# Changes to a minibinder against a putative gamma-glutamylcyclotransferase

Target, a putative gamma-glutamylcyclotransferase from Mortierellaceae: MTDPHPCFFYGSLMSTRVLNSVTRPGPEANLYTVPAAIRGYVRYSYHNEPYPGMIATKEEGCIVEGLLVFGHSLMDRFRLDQFEGSEYTREILSVKVLAPVPGDFNVMNGKKPLAAGDVIQSYVYVFTGPHAHLDQSRPWDYEAFKRDHLELWMSTSSDFV

Starting binder: RKMSIFEFLKYLKDNFRFLKADRSDLSDETFAYLEEFREAAKEYFDENFGGDIDFEEAFDRFA

All structures and binding outcomes here come from computed predictions of the interface, not from measurements.

Variant 1. The binder changes were Tyr11→Ser and Tyr33→Ile. Tyr11, in helix 1, had packed against target Phe78 and hydrogen-bonded to Asp81; Tyr33, in helix 2, had contacted target Met1 and Leu74. The modelled interface deteriorated sharply, leaving no reliable pose. Serine was perhaps too short to reach Asp81, though either change could have been responsible.

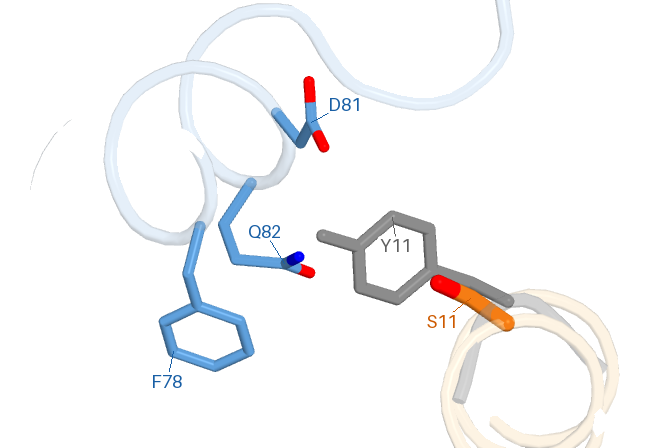
Tyr11→Ser laid onto the earlier pose near target Phe78 and Asp81, with the old side chain gray, the new one orange and target residues blue. Each close-up shows one of several predicted models, with close polar atoms joined by dashes; the text counts only contacts that most of the models share.

Variant 2. Arg1→Gly came with Glu56→Asp. The backbone of Arg1 had hydrogen-bonded to that of target Ser86, while Glu56, in helix 3, had no steady target contact. The pair was predicted to weaken binding greatly, and the pose became uncertain. Glycine can form the same backbone bond, so the contacts did not explain this.

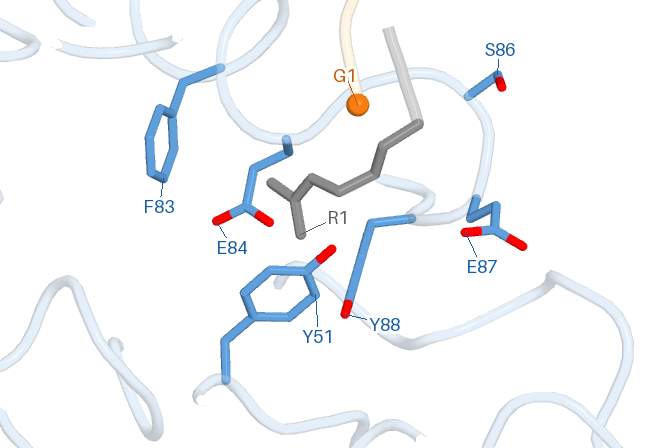
Arg1→Gly near target Phe83, Glu84 and Ser86.

Variant 3. Phe8→Leu and Tyr44→His replaced residues in helices 1 and 2 that both rested on target Phe78 and Gln82. The modelled interaction got much weaker, with no dependable placement. A smaller side chain and a more polar one may together have covered Phe78 poorly.

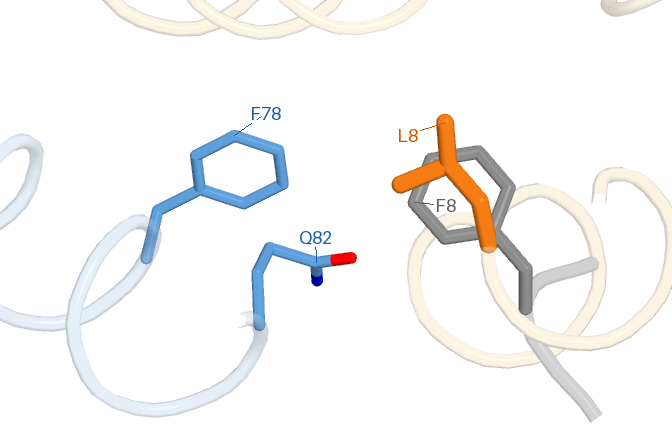
Phe8→Leu beside target Phe78 and Gln82.

Variant 4. Phe37→Trp and Tyr44→Ser altered helix 2, where Phe37 had covered target Leu74, Met75 and Phe78, and Tyr44 had met Phe78 and Gln82. The modelled interface deteriorated severely and no clear pose emerged. Tryptophan may have crowded this hydrophobic patch, or serine offered it too little nonpolar surface.

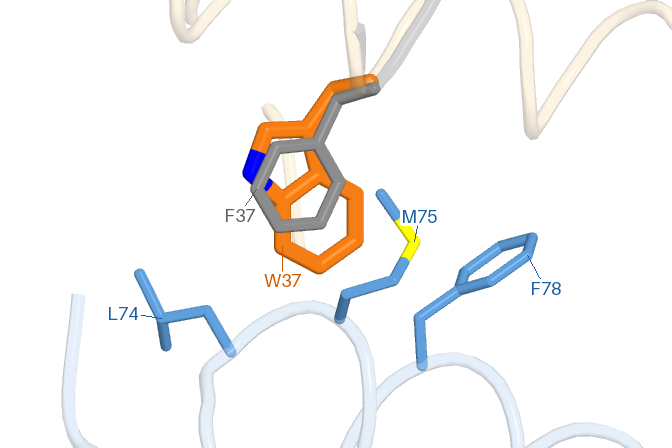
Phe37→Trp laid onto the earlier pose near target Leu74, Met75 and Phe78.

Variant 5. Arg1→Ile and Tyr33→Arg affected the backbone link to target Ser86 and the packing against target Met1 and Leu74, respectively. Predicted binding weakened greatly, without a trustworthy pose. A charge beside those greasy side chains was one plausible cause.

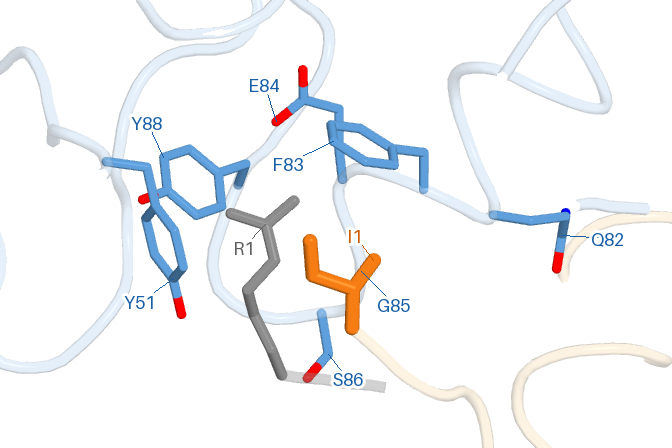
Arg1→Ile near target Phe83, Glu84 and Ser86.

Variant 6. This combined Phe8→Tyr, Glu36→Ile and Phe37→Ala. Phe8 had contacted target Phe78 and Gln82, Glu36 had grazed Met75, and Phe37 had covered Leu74, Met75 and Phe78. The modelled interaction got weaker and could not be placed reliably. Alanine may have left the hydrophobic patch underfilled.

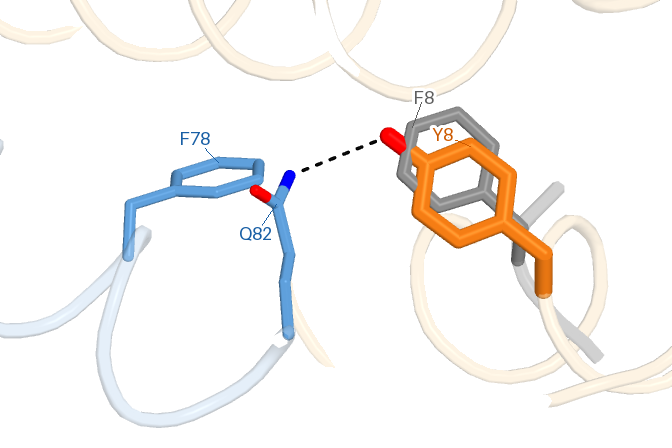
Phe8→Tyr beside target Phe78 and Gln82.

Variant 7. The changes were Met3→Phe, Phe16→Met and Tyr44→Val. Met3, in the N-terminal loop, had lain against target Gly85 and Ser86; Phe16 had touched target Phe78, and Tyr44 both Phe78 and Gln82. The modelled interface improved, making this the current lead. In a shifted pose, Phe3 extended its packing to target Asp81 and Gln82 and formed backbone hydrogen bonds with Gln82. Val44 kept its predecessor's partners, while Met16 had none. Binder Lys2 gained target Phe83 and Asp159, Arg1 lost its backbone bond, and Phe8 lost its packing. A better-seated loop may have outweighed the losses, but no change was isolated.

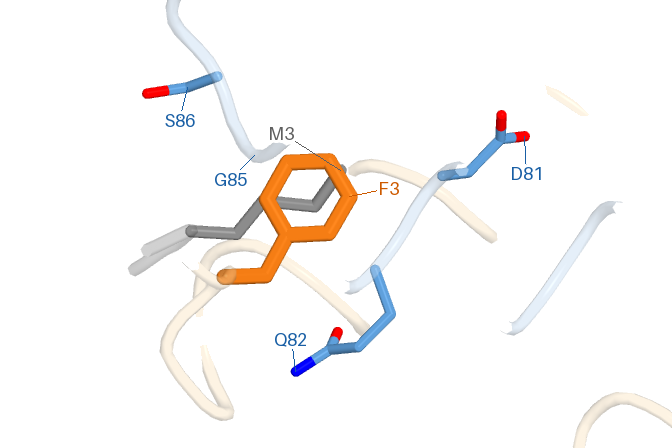
Met3→Phe beside target Asp81, Gln82, Gly85 and Ser86.

Variant 8. Tyr11→His and Ala41→Gly were applied to the new lead. Tyr11 had contacted target Phe78 and hydrogen-bonded to Asp81; Ala41 had also touched Phe78. The modelled interaction got far weaker, and the pose was unresolved. Glycine removes a packing methyl group and tends to loosen helices, making it a reasonable suspect.

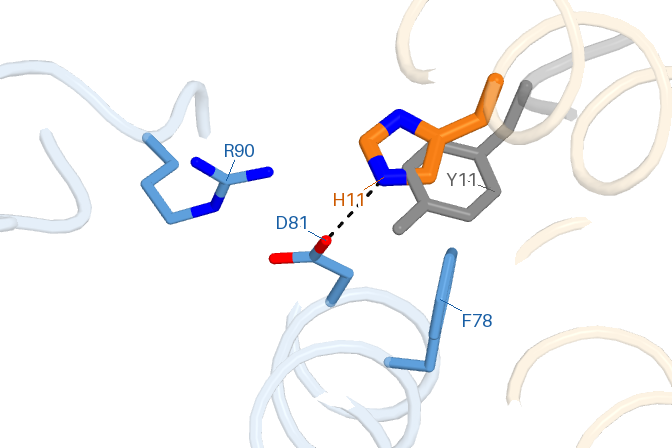
Tyr11→His near target Phe78, Asp81 and Arg90.

Variant 9. Phe3→Ile was paired with Glu43→Phe. Phe3 had spanned target Asp81, Gln82, Gly85 and Ser86; Glu43, in helix 2, had touched target Met75 and formed a salt bridge with Arg79. The modelled interface deteriorated steeply, with no credible pose. Branched isoleucine may have fitted poorly where a flat ring had lain.

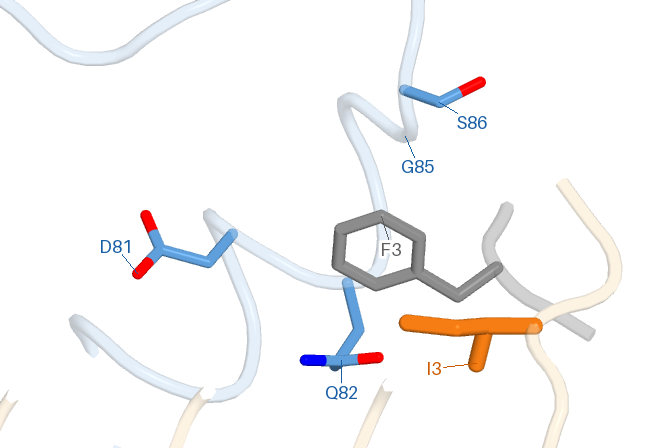
Phe3→Ile beside target Asp81, Gln82, Gly85 and Ser86.

Variant 10. Arg1→Ile accompanied Leu12→Lys. Arg1 now only brushed the target, around Tyr51, Phe83 to Ser86 and Asp159, whereas Leu12, in helix 1, packed against target Phe78. The changes were predicted to weaken binding greatly, and placement was uncertain. Burying lysine's charge would probably be costly, although isoleucine could also have contributed.

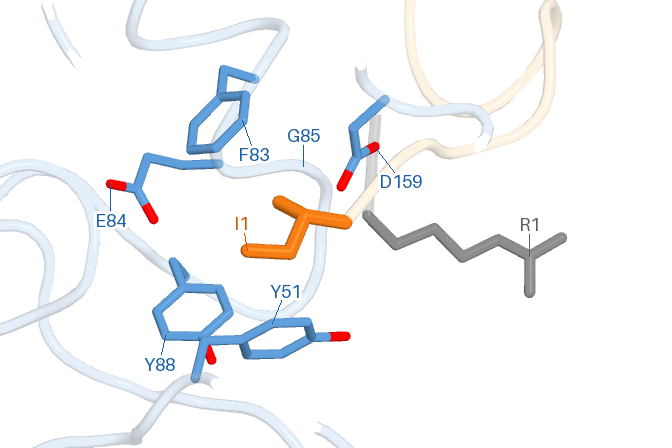
Arg1→Ile near target Tyr51, Phe83 and Asp159.

Variant 11. Phe3→Leu, Glu7→Asp and Glu47→Ser came together. Phe3 had lain along target Asp81, Gln82, Gly85 and Ser86, Glu7 had grazed Ser86, and Glu47, in helix 2, had formed salt bridges with target Arg24 and Arg79. The modelled interaction got much weaker, without a settled pose. Losing the ring, the charge pairing or both could account for it.

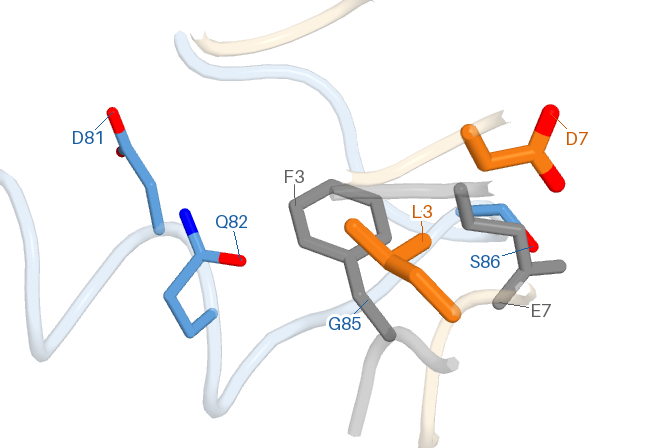
Phe3→Leu and Glu7→Asp near target Asp81, Gln82, Gly85 and Ser86.

Variant 12. Phe3→Tyr and Glu47→Leu again altered the ring beside target Gln82 and Gly85 and the acid bridging target Arg24 and Arg79. The modelled interface deteriorated heavily, and no reliable pose remained. Since a ring was retained, suspicion fell on the missing charge, though tyrosine's hydroxyl might also have fitted badly.

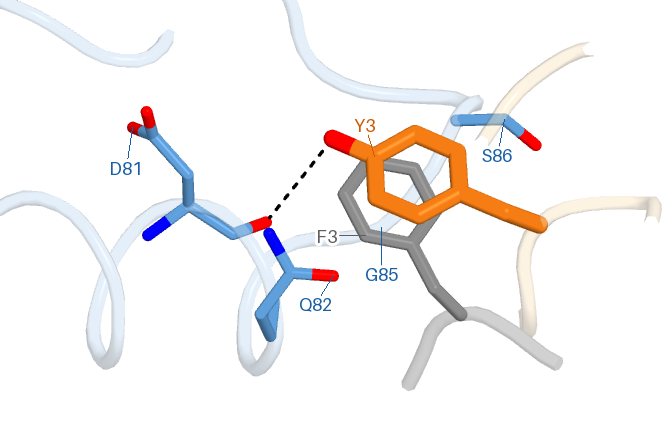
Phe3→Tyr beside target Asp81, Gln82, Gly85 and Ser86.

Variant 13. Arg1→Gly was combined with Glu43→Ile. Arg1 had skimmed the target near Phe83 and Asp159; Glu43 had contacted target Met75 and paired with Arg79. Predicted binding was about the same, and the lead stayed. Gly1 kept the faint contacts and Ile43 still met Met75. The salt bridge and binder Lys2's backbone bond to target Asp159 vanished, suggesting neither was essential.

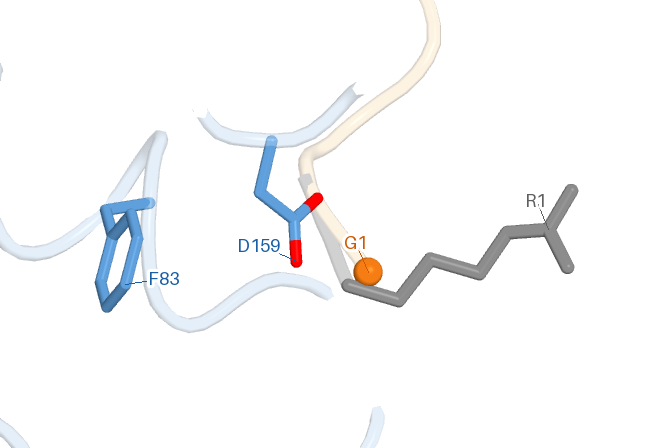
Arg1→Gly near target Phe83 and Asp159.

Variant 14. The changes were Asn15→Glu and Phe37→Leu. Asn15, in helix 1, had no steady target partner in this pose, and Phe37 rested on target Leu74 and Phe78. The pair was predicted to strengthen binding and became the current lead. Glu15 formed salt bridges with target Arg77 and Arg90, which may have outweighed repulsion from nearby Asp81. Leu37 kept both hydrophobic partners. Binder Phe8, Tyr33 and Val44 gained packing on target Gln82, Leu74 and Arg79, respectively, while Glu43 lost its salt bridge. Either change could have helped.

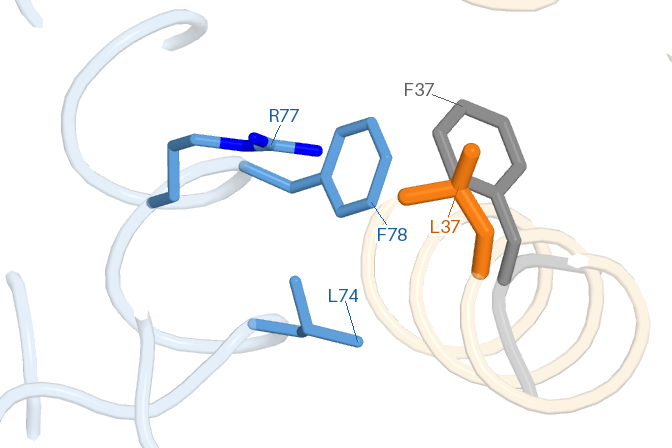
Phe37→Leu beside target Leu74, Arg77 and Phe78.

Variant 15. Tyr11→His returned, now with Asp22→Ser. Tyr11 had touched target Phe78 and hydrogen-bonded to Asp81; Asp22, in helix 1, had no steady target contact. The modelled interaction got much stronger, and this became the current lead. His11 kept packing and hydrogen bonding with Asp81 but left Phe78, and Ser22 made no lasting contact. Binder Lys2 and Phe3 each lost a backbone bond, and Phe8 left target Gln82, so the contacts did not explain the gain. The contrast with variant 8 pointed to Ala41→Gly as the problem there, although the surrounding sequence also differed.

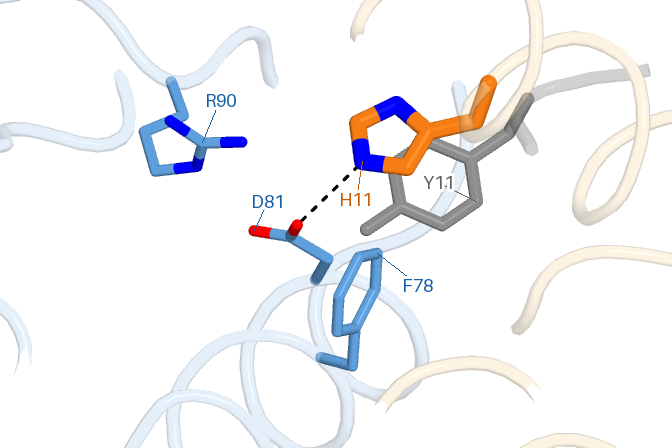
Tyr11→His near target Phe78, Asp81 and Arg90.

Variant 16. Arg1→Gly, Lys10→Gln and Arg23→Ile each removed a positive charge. Only Arg1 had touched the target, lightly, around Phe83 and Asp159. The modelled interface deteriorated. Gly1 made only faint contact and the other two still had no steady partners. Binder Glu7 gained a hydrogen bond to target Ser86, but Glu15 lost target Arg77 and Tyr33 lost target Leu74, suggesting an indirect effect.

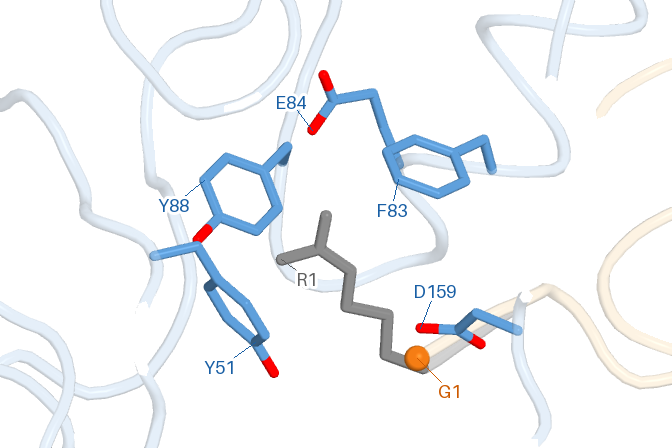
Arg1→Gly near target Tyr51, Phe83 and Asp159.

Variant 17. Arg1→Gly was tried with Lys20→Val. Arg1 had brushed the target near Phe83 and Asp159, while Lys20, in helix 1, had no steady partner. The modelled interaction was essentially unchanged, so the lead was kept. Gly1 grazed target Phe83 to Ser86, Val20 stayed out of steady contact, and binder Leu37 regained target Leu74. Neither original side chain seemed important here.

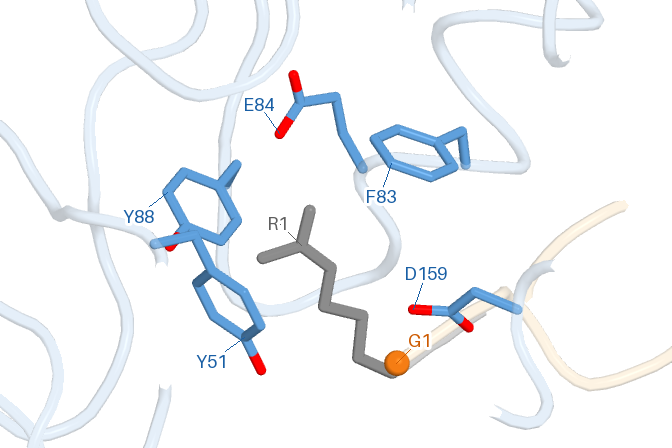
Arg1→Gly near target Phe83, Glu84 and Asp159.

Variant 18. This combined Lys2→Met, Glu7→Gln and Arg23→Ile. Lys2 had packed on target Gln82 and Asp159 and hydrogen-bonded to the latter's backbone. Glu7 had grazed target Ser86, and loop residue Arg23 had no steady contact. The set was predicted to weaken binding. Met2 traded the hydrogen bond for packing on target Phe83, while Gln7 and Ile23 behaved like their predecessors. Arg23→Ile, shared with variant 16, may have disturbed the binder's own loop.

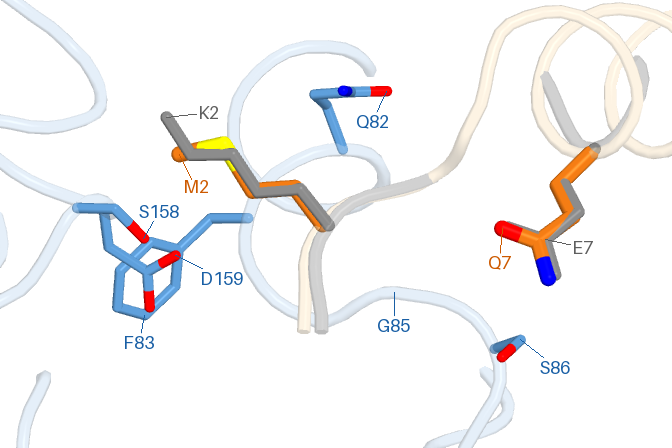
Lys2→Met and Glu7→Gln near target Gln82, Ser86 and Asp159.

Variant 19. Arg1→Gly and Lys2→Met changed the N-terminus, where Arg1 had skimmed the target and Lys2 had engaged target Gln82 and Asp159. The modelled interface held roughly steady, and the lead remained. Gly1 made only light contact, Met2 packed on target Gln82, Phe83 and Asp159, and binder Glu7 hydrogen-bonded to target Ser86. These contacts may have offset the lost lysine bond, and Lys2→Met looked an unlikely sole cause in variant 18.

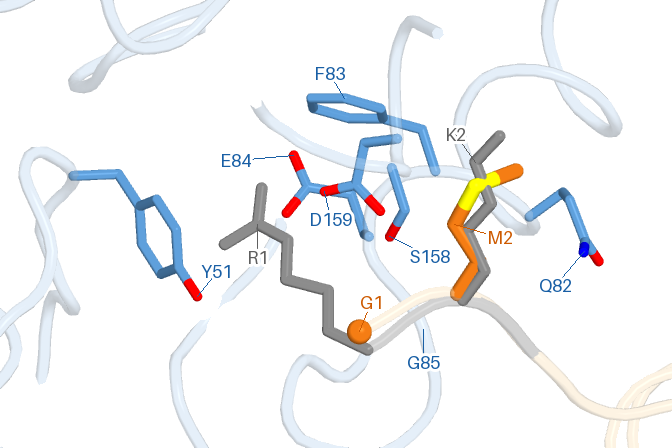
Lys2→Met and Arg1→Gly near target Gln82, Phe83 and Asp159.

The best design was variant 15: RKFSIFEFLKHLKDEMRFLKASRSDLSDETFAYLEELREAAKEVFDENFGGDIDFEEAFDRFA

It carried Met3→Phe, Tyr11→His, Asn15→Glu, Phe16→Met, Asp22→Ser, Phe37→Leu and Tyr44→Val. Its interface was modelled with confidence, and it was predicted to bind far more strongly than the starting binder.

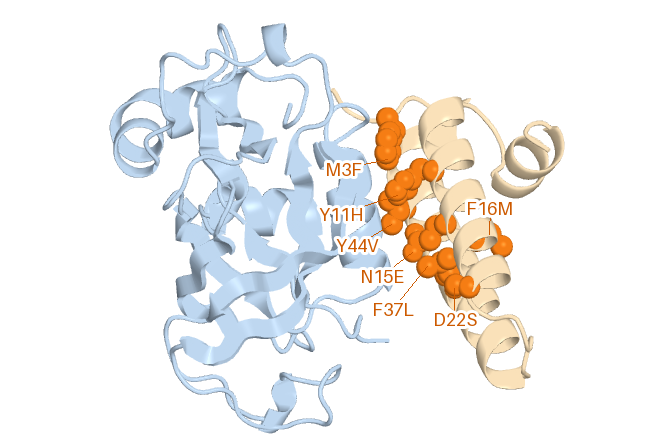
The final complex, with the target pale blue, the binder pale orange and side chains that differ from the start as orange spheres.

The predictions favored nonpolar cover for target Leu74, Met75 and Phe78, supplied by binder Leu12, Tyr33, Leu37, Ala40, Ala41 and Val44. Moderate size sufficed at 37 and 44. Around this patch, they favored Phe3 along target Asp81, Gln82, Gly85 and Ser86, and His11 hydrogen-bonding to Asp81. Acids suited the flanking arginines, with binder Glu15 facing target Arg77 and Arg90, and Glu47 facing Arg24 and Arg79. Binder positions 1, 2, 20 and 43 tolerated some substitution in the later pose.

Because changes always came in groups, the warnings are inferences. The predictions argued against positive charge at binder positions 12 or 33, glycine at 41, alanine or tryptophan at 37, polar residues at 44, isoleucine at 23, and replacing Phe3 or Glu47.